The surface this nanobody covers is a patch of two helices and their neighboring loops, with exposed tryptophans and several acidic side chains. It belongs to a transcriptional regulator protein from Hyphomicrobiales, possibly just one domain of it. The complexes here are models, so structures and binding outcomes alike are predicted rather than measured.

Target sequence: MEHCHVSPKLLDLYRDDKMTFEQLSAFTVSDDYERQEQVWNGLPSWDRHASWIKSSLLTDELPASKGE

Starting binder: DVQLVESGGGLVHPGGSLRLSCAASGRTSSLARMGWFRQAPGKDREFVAAIDLSDGTTYYADSVQGRFTISRDNDKNSVYLQMNSLKPEDTAVYYCAAVRIIIRRRIIRFEYYWGRGTQVTVSS

Predicted starting complex, target first:
């Protein structure tokens, strides 16, 4: 049931031992497969801590400061 | 643009302490995380510690848990790494890093900024 909330592409990485269970579990906080894939692909391999995956997925789409 | 400048590195005996500082300047208002990575000769860069700038939550690699403490000073746009009980295996160049999260039209991107590094040497 809960694994149905993770993109099939990310599930393939887990099956290929390219992702830990902790990392996979972090993705289940969102059911947005496109966002899940964007987060994985956007974080370099040395910066894919499960808690940061989770917090990145929970970050709202609302714009950041326009001062950028 | 964000510029990161590290300081506080040096030579210390095993069991000693050092405090690293990283000052951020430029477009700092939307940074999501700041932290420290290190690279020893012949090894890959590895995560050391980080702090979430929105809520202050801290994160540590297992190898430094209990010995290193990351903290921040919002007034100075700075983060600090207090390193206690230093061991020869802590010898490395320590890099400050900052991350900006950009979300636009359902596309998320991560922008990483790096300092030039500061050498820490732990030797008897």
């Amino acid at each position: 049931m809960e694994h149905c909330h993770v993109s099939p592409k990310l599930l393939d990485l887990y099956r290929d031992d390219k992702m830990t269970f902790e990392q996979l579990s972090a993705f289940t906080v969102s059911d947005d497969y496109e966002r899940q894939e964007q987060v994985w692909n956007g974080l370099p391999s040395w910066d894919r801590h499960a808690s940061w995956i989770k917090s990145s997925l929970l970050t709202d789409e609302l714009p950041a400061s326009k001062g950028e | 643009d964000v510029q990161l400048v590290e300081s506080g590195g040096g030579l210390v005996h095993p069991g000693g302490s050092l405090r690293l500082s990283c000052a951020a300047s430029g477009r700092t208002s939307s940074l999501a995380r700041m932290g420290w990575f290190r690279q020893a000769p012949g090894k890959d860069r590895e995560f050391v510690a980080a702090i979430d700038l929105s809520d202050g939550t801290t994160y540590y690699a297992d190898s430094v848990q209990g010995r290193f403490t990351i903290s921040r000073d919002n007034d100075k746009n700075s983060v600090y790494l207090q390193m206690n009980s230093l061991k020869p295996e802590d010898t490395a160049v320590y890099y400050c890093a900052a991350v900006r999260i950009i979300i636009r039209r359902r596309i998320i991107r991560f922008e990483y900024y790096w300092g030039r590094g500061t050498q820490v040497t732990v030797s008897s």

Numbering runs sequentially along each chain, with no antibody scheme. At the start, the binder's CDR3 reaches from target D32 to E61, CDR1 and CDR2 meet target W52, and framework residues rest on target W46. Each mutant is built from and compared with the parent sequence, meaning the best design so far.

## Mutant 1

The changes are S29V+Y59L+R105Y. Binder S29 has no lasting contact, Y59 lies against target S51 and W52, and the R105 backbone hydrogen-bonds to target E61. With these introduced, predicted affinity holds about steady. L59 touches target H49 and W52, and Y105 keeps the backbone bond, which needs no particular side chain.

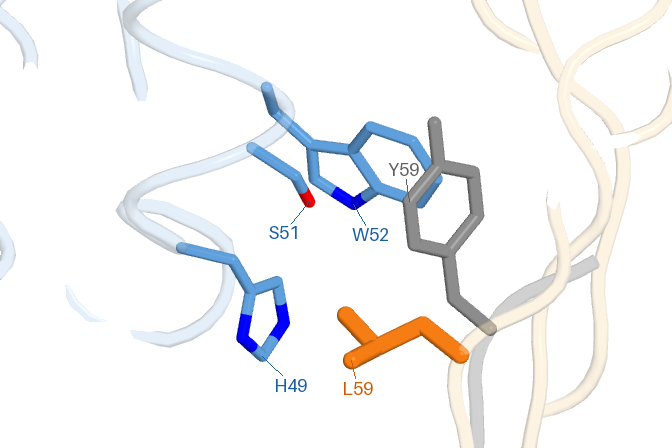
Y59L, with the old side chain in gray, the new one in orange, and target H49, S51 and W52 in blue. Only one of the repeated predictions is pictured each time, with dashes for its possible hydrogen bonds; the text follows the consensus of the predictions, so the two can differ.

## Mutant 2

R106F+F110I replaces an arginine salt-bridged to target D32 and a ring seated among target V39, G42, L43 and S56. For this binder, the pair is predicted to hinder binding severely. No reliable pose emerges. Losing the charge or the ring could each account for that.

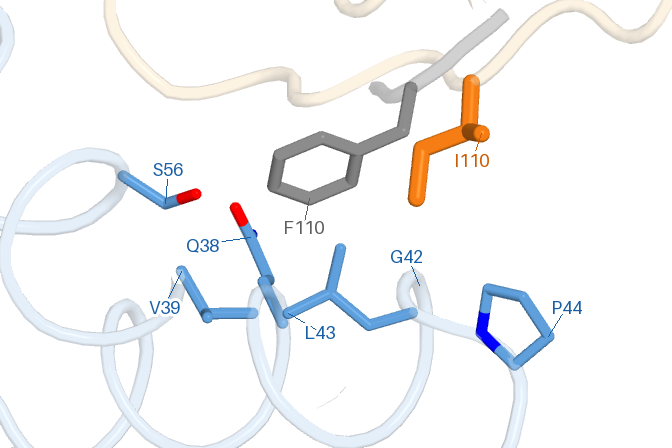
F110I beside target V39, G42, L43 and S56.

## Mutant 3

In R33Y+R100Y+Y112D, binder R33 starts against target W52, and R100 has no stable partner. Y112 lies on target P44 and W46 and hydrogen-bonds to D47. Computed affinity decreases sharply relative to the parent sequence, and the pose is uncertain. An aspartate near target D47 may be repelled, though the other changes could matter too.

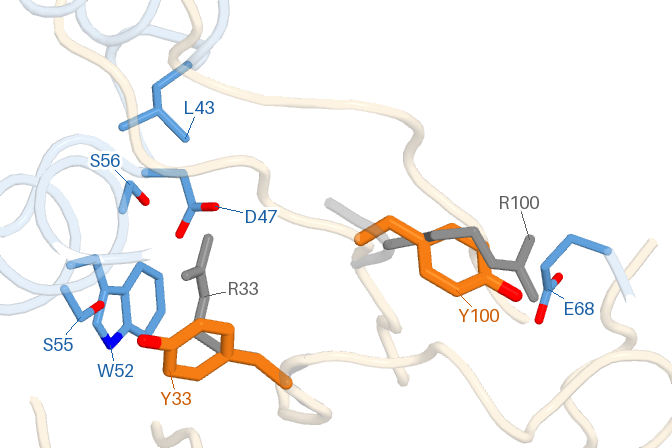
R33Y+R100Y overlaid on the parent pose, near target D47, W52 and E68.

## Mutant 4

R33V+R100K changes the same two arginines, of which only R33 touches the target, at W52. If these changes are made, the binder is expected to bind far worse. The model cannot place it with confidence. Since R100K is conservative, I suspect the loss of the long, positive side chain at 33.

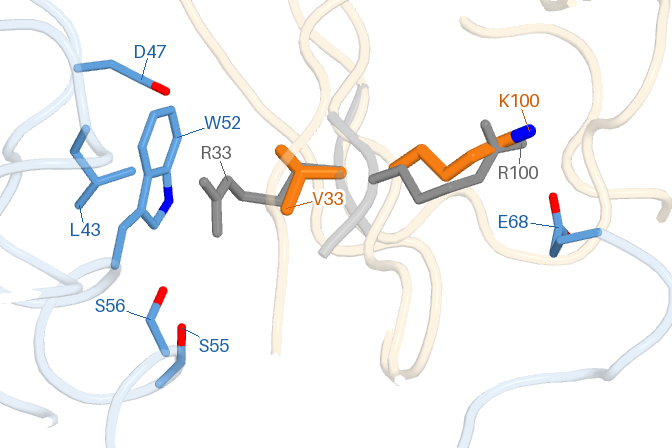
R33V+R100K overlaid on the parent pose, near target D47, W52 and E68.

## Mutant 5

I108L+F110L alters two residues along a target helix: binder I108 touches its R35, Q38 and V39, and F110 continues from V39 to L43. With both leucines introduced, predicted affinity falls steeply, leaving no dependable pose. Both positions remain hydrophobic, which suggests that shape matters at one or both.

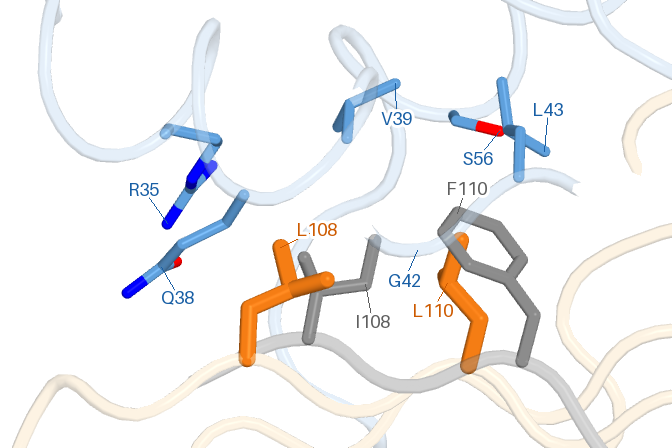
I108L+F110L beside target R35, Q38, V39 and L43.

## Mutant 6

S29G+R106G removes a serine with no steady contact and the arginine paired with target D32. For this binder, the combination is roughly binding-neutral in the model. The G106 backbone hydrogen-bonds to target R35 and Q38, while binder V99 gains contact with target W52 and F47 loses it. The salt bridge therefore looks dispensable.

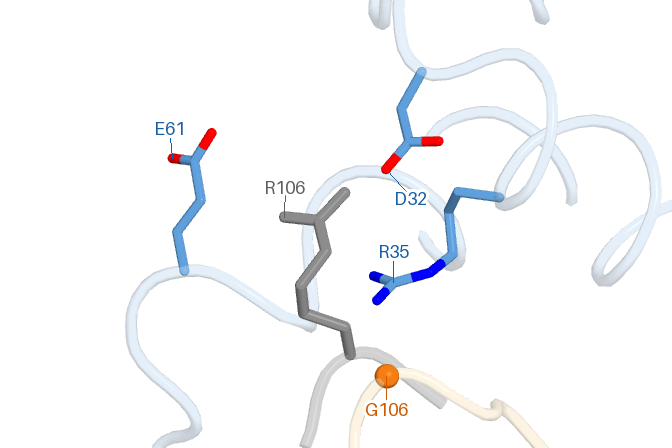
R106G beside target D32, R35 and E61.

## Mutant 7

S29G+I108W repeats the change at the noncontacting serine and enlarges the isoleucine lying on target R35, Q38 and V39. Modeled affinity decreases greatly, with no convincing pose. S29G was tolerated in mutant 6, so the likely cause is a tryptophan too bulky to sit against this helix.

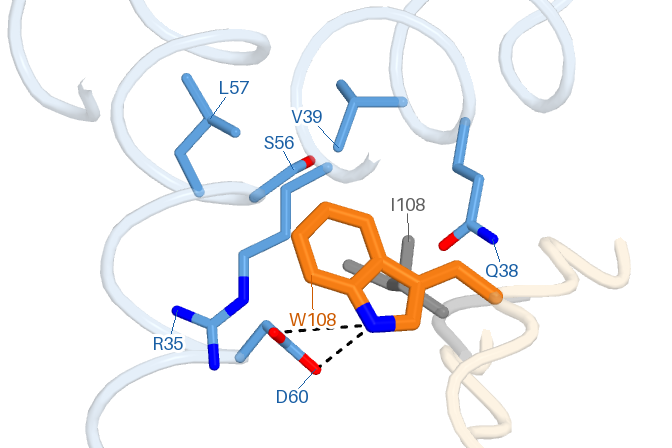
I108W beside target R35, Q38 and V39.

## Mutant 8

R33T+I103V shortens binder R33, on target W52, and I103, on target T59 and E61. If both are made, the binder is predicted to bind much worse. Its placement is unresolved. Neither change is isolated, but the result fits the earlier losses when position 33 gave up its charge.

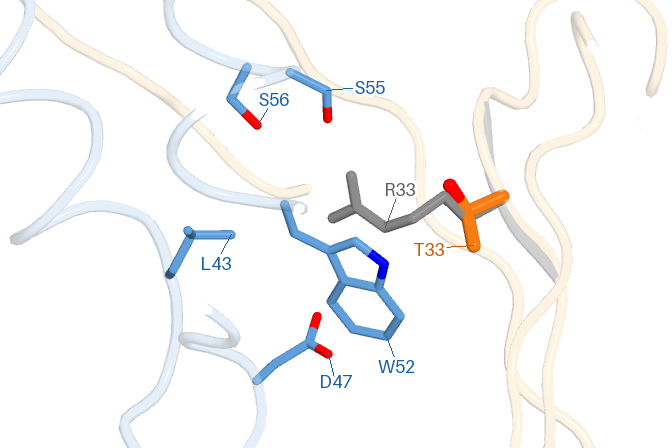
R33T overlaid on the parent pose, near target D47 and W52.

## Mutant 9

A32R+R33K changes an alanine with no steady contact and the arginine on target W52. With the pair introduced, predicted affinity rises, and this becomes the parent sequence.

Binder R32 now lies against target W52 and hydrogen-bonds to S55 and T59. K33 keeps touching target W52 and adds a salt bridge to D47. Nearby, binder D52 bonds to target S55, and binder I101 meets the tryptophan as F47 and A50 leave it. The added polar contacts plausibly explain the gain, though the credit cannot be split between the changes.

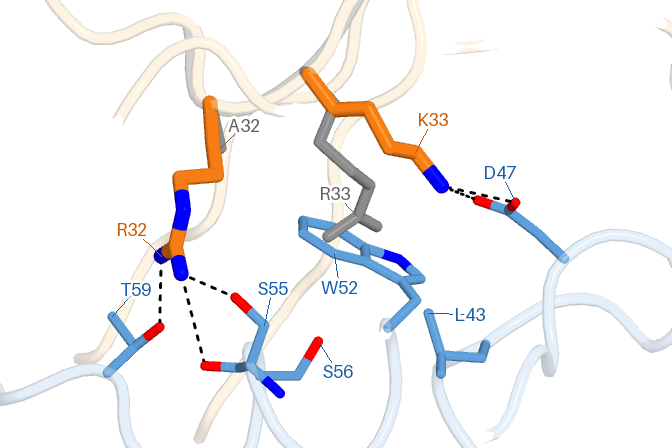
A32R+R33K beside target D47, W52, S55 and T59.

## Mutant 10

R32L+Y112S replaces the arginine bonded to target S55 and T59 and the tyrosine on target P44, W46 and D47. For this binder, the pair is expected to hinder binding badly. No trustworthy pose results. Leucine cannot make side-chain hydrogen bonds and serine covers far less surface than a ring, so either may contribute.

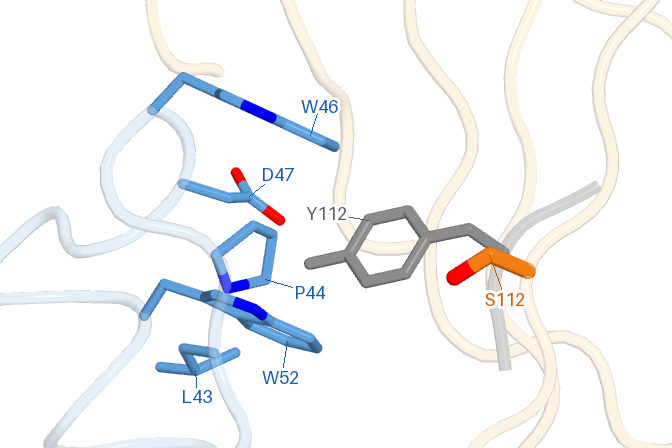
Y112S overlaid on the parent pose, near target P44, W46 and D47.

## Mutant 11

I101S+F110N+Y112D affects CDR3 residues touching target W52, the V39 to L43 stretch and the W46 loop, respectively. Computed affinity drops far below that of the parent sequence, and the binder has no clear placement. Making all three polar probably strips away too much hydrophobic packing.

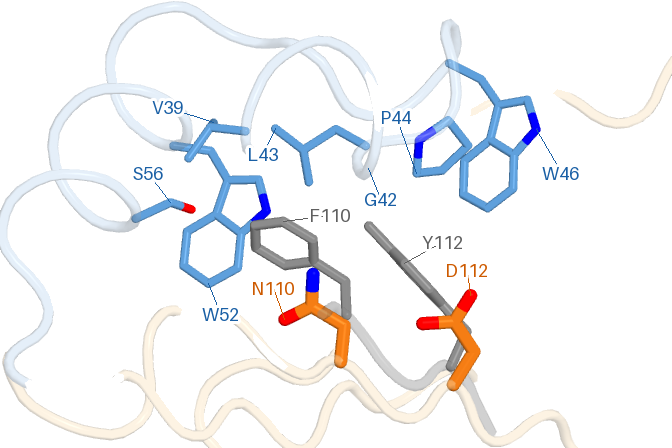
F110N+Y112D overlaid on the parent pose, near target V39, L43, P44 and W46.

## Mutant 12

R32A+I103V trims the arginine bonded to target S55 and T59 and the isoleucine on target T59 and E61. If these changes are made, the binder is predicted to bind worse. A32 still touches target W52, and V103 keeps its packing while adding a backbone-to-backbone hydrogen bond with target L62. The lost arginine bonds may outweigh that addition here.

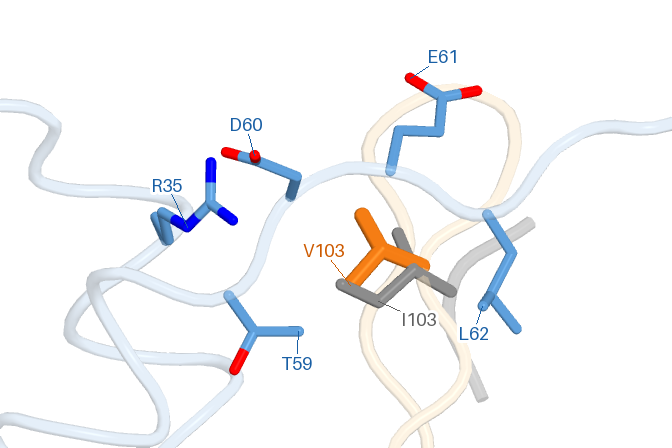
I103V beside target T59, E61 and L62.

## Mutant 13

In D52I+V99T, binder D52 starts out hydrogen-bonded to target S55, while V99 only grazes target D47 and W52. With these introduced, modeled affinity rises, and both changes carry forward.

Binder I52 fits against target S51, W52 and S55, and T99 also meets that tryptophan. Binder Y59 picks up target H49, although I108 loses its backbone bond to target Q38. A reasonable reading is that the indole ring is better enclosed, with a nonpolar neighbor replacing a carboxylate.

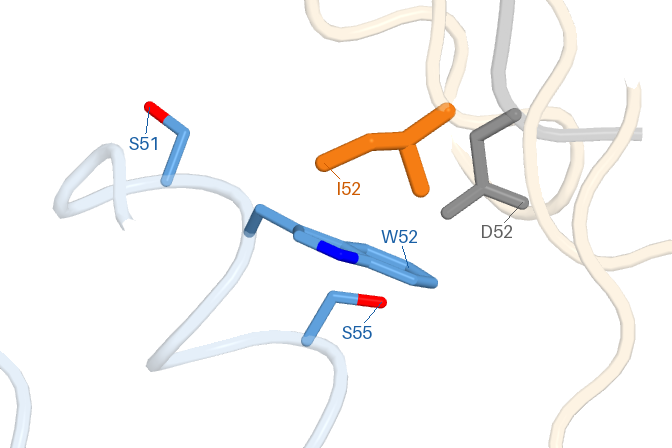
D52I beside target S51, W52 and S55.

## Mutant 14

R32L+R106Y changes binder R32, now on target W52 and S55, and R106, whose backbone now bonds to target R35 and Q38. For this binder, the pair strongly hinders predicted binding, and no pose is well supported. Leucine at 32 and an aromatic at 106 have each appeared in an earlier large loss, so both remain suspects.

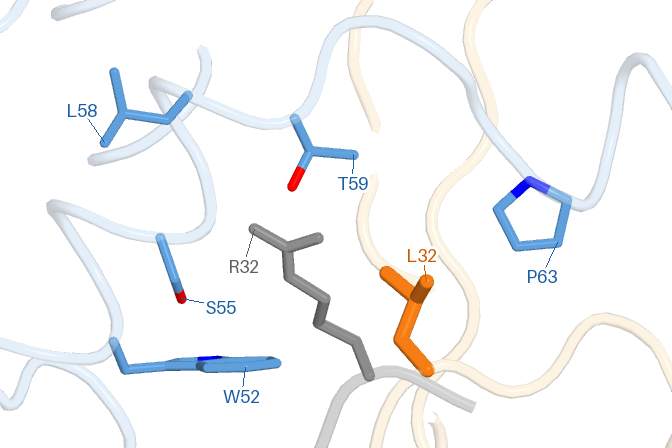
R32L beside target W52, S55 and T59.

## Mutant 15

R32A+I103V+E111Y revisits binder R32, on target W52 and S55, and I103, on target T59 and E61. E111 has no stable contact. Predicted affinity increases over the parent sequence, and all three changes are kept.

A32 stays on target W52, and V103 again pairs its backbone with target L62. Binder I102 also reaches L62, while R104 and R106 form salt bridges with target E68 and D32, respectively. R106 loses its bond to target R35, and I108 leaves target V39.

The first two changes lost ground in mutant 12, so the difference presumably lies in E111Y, the D52I+V99T background, or both. Y111 has no steady contact to explain it, though removing a negative charge may suit this acidic target.

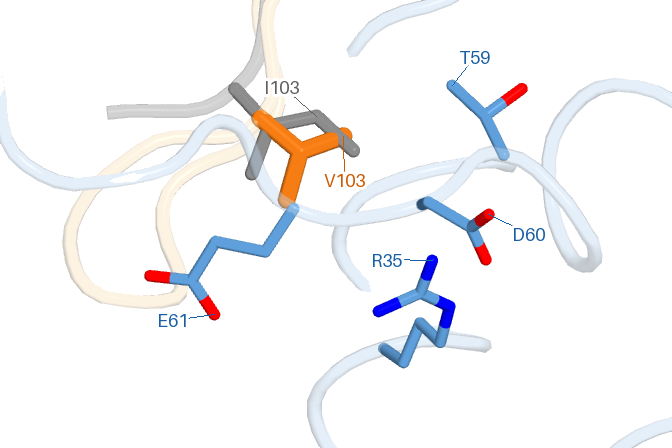
I103V beside target T59, D60 and E61.

## Mutant 16

R105N+F110Q replaces an arginine now salt-bridged to target E68 and the ring touching target V39, G42, L43, W52 and S56. If both are made, the binder is expected to bind far worse. The complex cannot be modeled confidently. An amide is probably a poor substitute in that largely nonpolar site, and the lost charge may add to the cost.

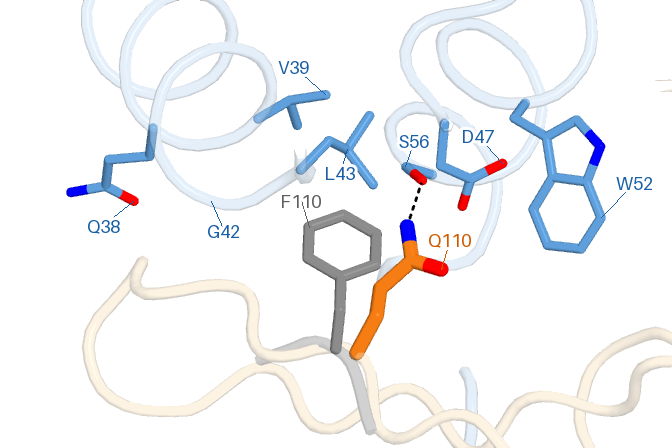
F110Q beside target V39, L43, W52 and S56.

## Mutant 17

In I52W+V103K+R104K, binder I52 begins on target S51, W52 and S55, V103 on target T59, E61 and L62, and R104 paired with target E68. With these introduced, computed affinity falls a long way.

The new tryptophan still touches target W52 and S55, but K103 sits near the like charge of target R35, and K104 has no steady partner. Binder I101 loses target S56 and T59, and I102 loses target L62. Repulsion may be loosening this part of CDR3, even though the target is acidic overall.

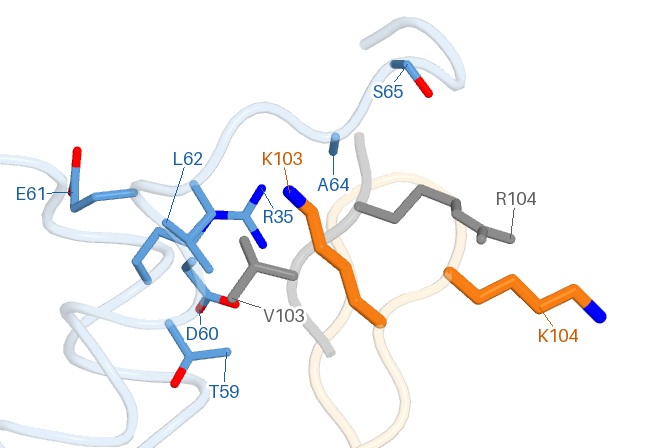
V103K+R104K beside target R35, T59, E61 and L62.

## Mutant 18

K33L+I108S+Y112N changes the lysine paired with target D47, the isoleucine on target R35 and Q38, and the tyrosine on the target W46 loop. For this binder, the set is predicted to hinder binding heavily. With no credible pose to inspect, I can only infer that lost charge pairing and packing are responsible.

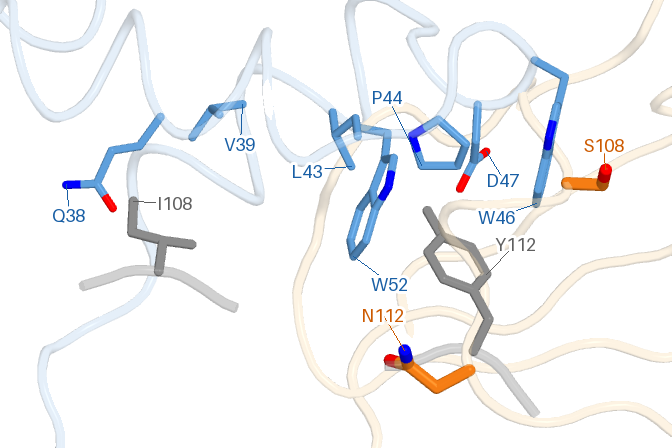
I108S+Y112N overlaid on the parent pose, near target Q38, P44, W46 and D47.

## Mutant 19

R105H+Y112L replaces the arginine contacting target E61 and E68 and the tyrosine on target P44, W46 and D47. Modeled affinity decreases sharply against the parent sequence, and the pose is again uncertain. Leucine lacks tyrosine's ring and hydroxyl, and histidine is mostly uncharged, so either could be the cause.

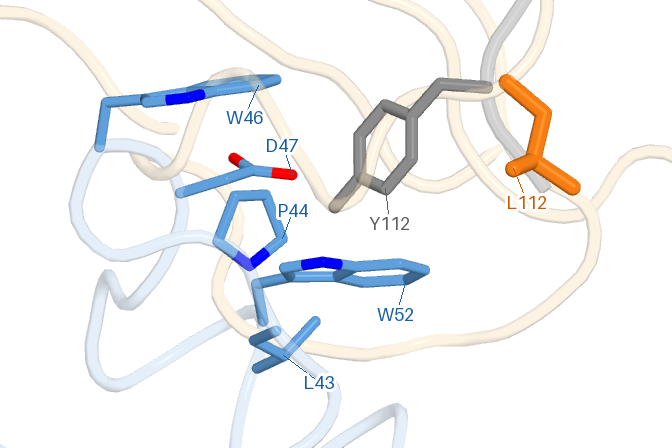
Y112L overlaid on the parent pose, near target P44, W46 and D47.

## What the target wants

The best design is mutant 15, predicted to bind far better than the start, with a confidently modeled interface. It carries R33K+D52I+V99T+I103V+E111Y, with position 32 back at alanine.

Final binder: DVQLVESGGGLVHPGGSLRLSCAASGRTSSLAKMGWFRQAPGKDREFVAAIILSDGTTYYADSVQGRFTISRDNDKNSVYLQMNSLKPEDTAVYYCAATRIIVRRRIIRFYYYWGRGTQVTVSS

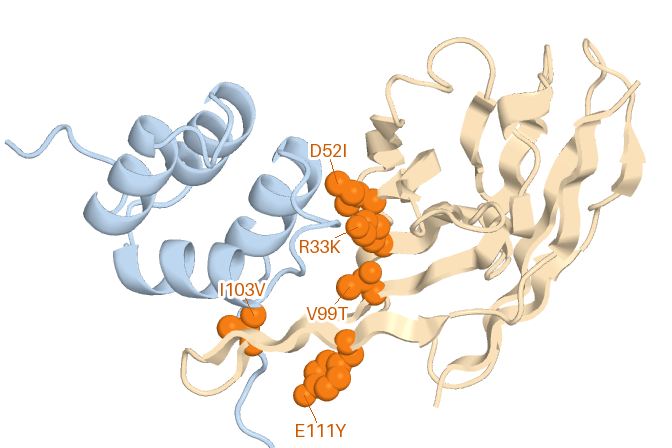
The final complex, with the target in pale blue, the binder in pale orange, and side chains that differ from the start as orange spheres.

The predictions favor surrounding target W52 with close packing, here from binder A32, K33, I52, Y59, T99, I101 and F110. Position 33 appears to need a long, positive side chain, and lysine also reaches target D47.

In CDR3, they favor isoleucine at 108 and phenylalanine at 110 against the helix bearing target Q38. Tyrosine at 112 covers the target W46 loop, supported by framework F37 and W114. A small hydrophobic residue suits 103, and arginines at 104 to 106 pair with target E68, D32 and E34, although the side chain at 106 was dispensable in the starting design.

The models argue against uncharged residues at 33, a positive charge at 103 near target R35, and replacing I108, F110 or Y112, even with other hydrophobics. Every mutant combined changes, so these preferences are inferences, best supported where the same pattern recurs.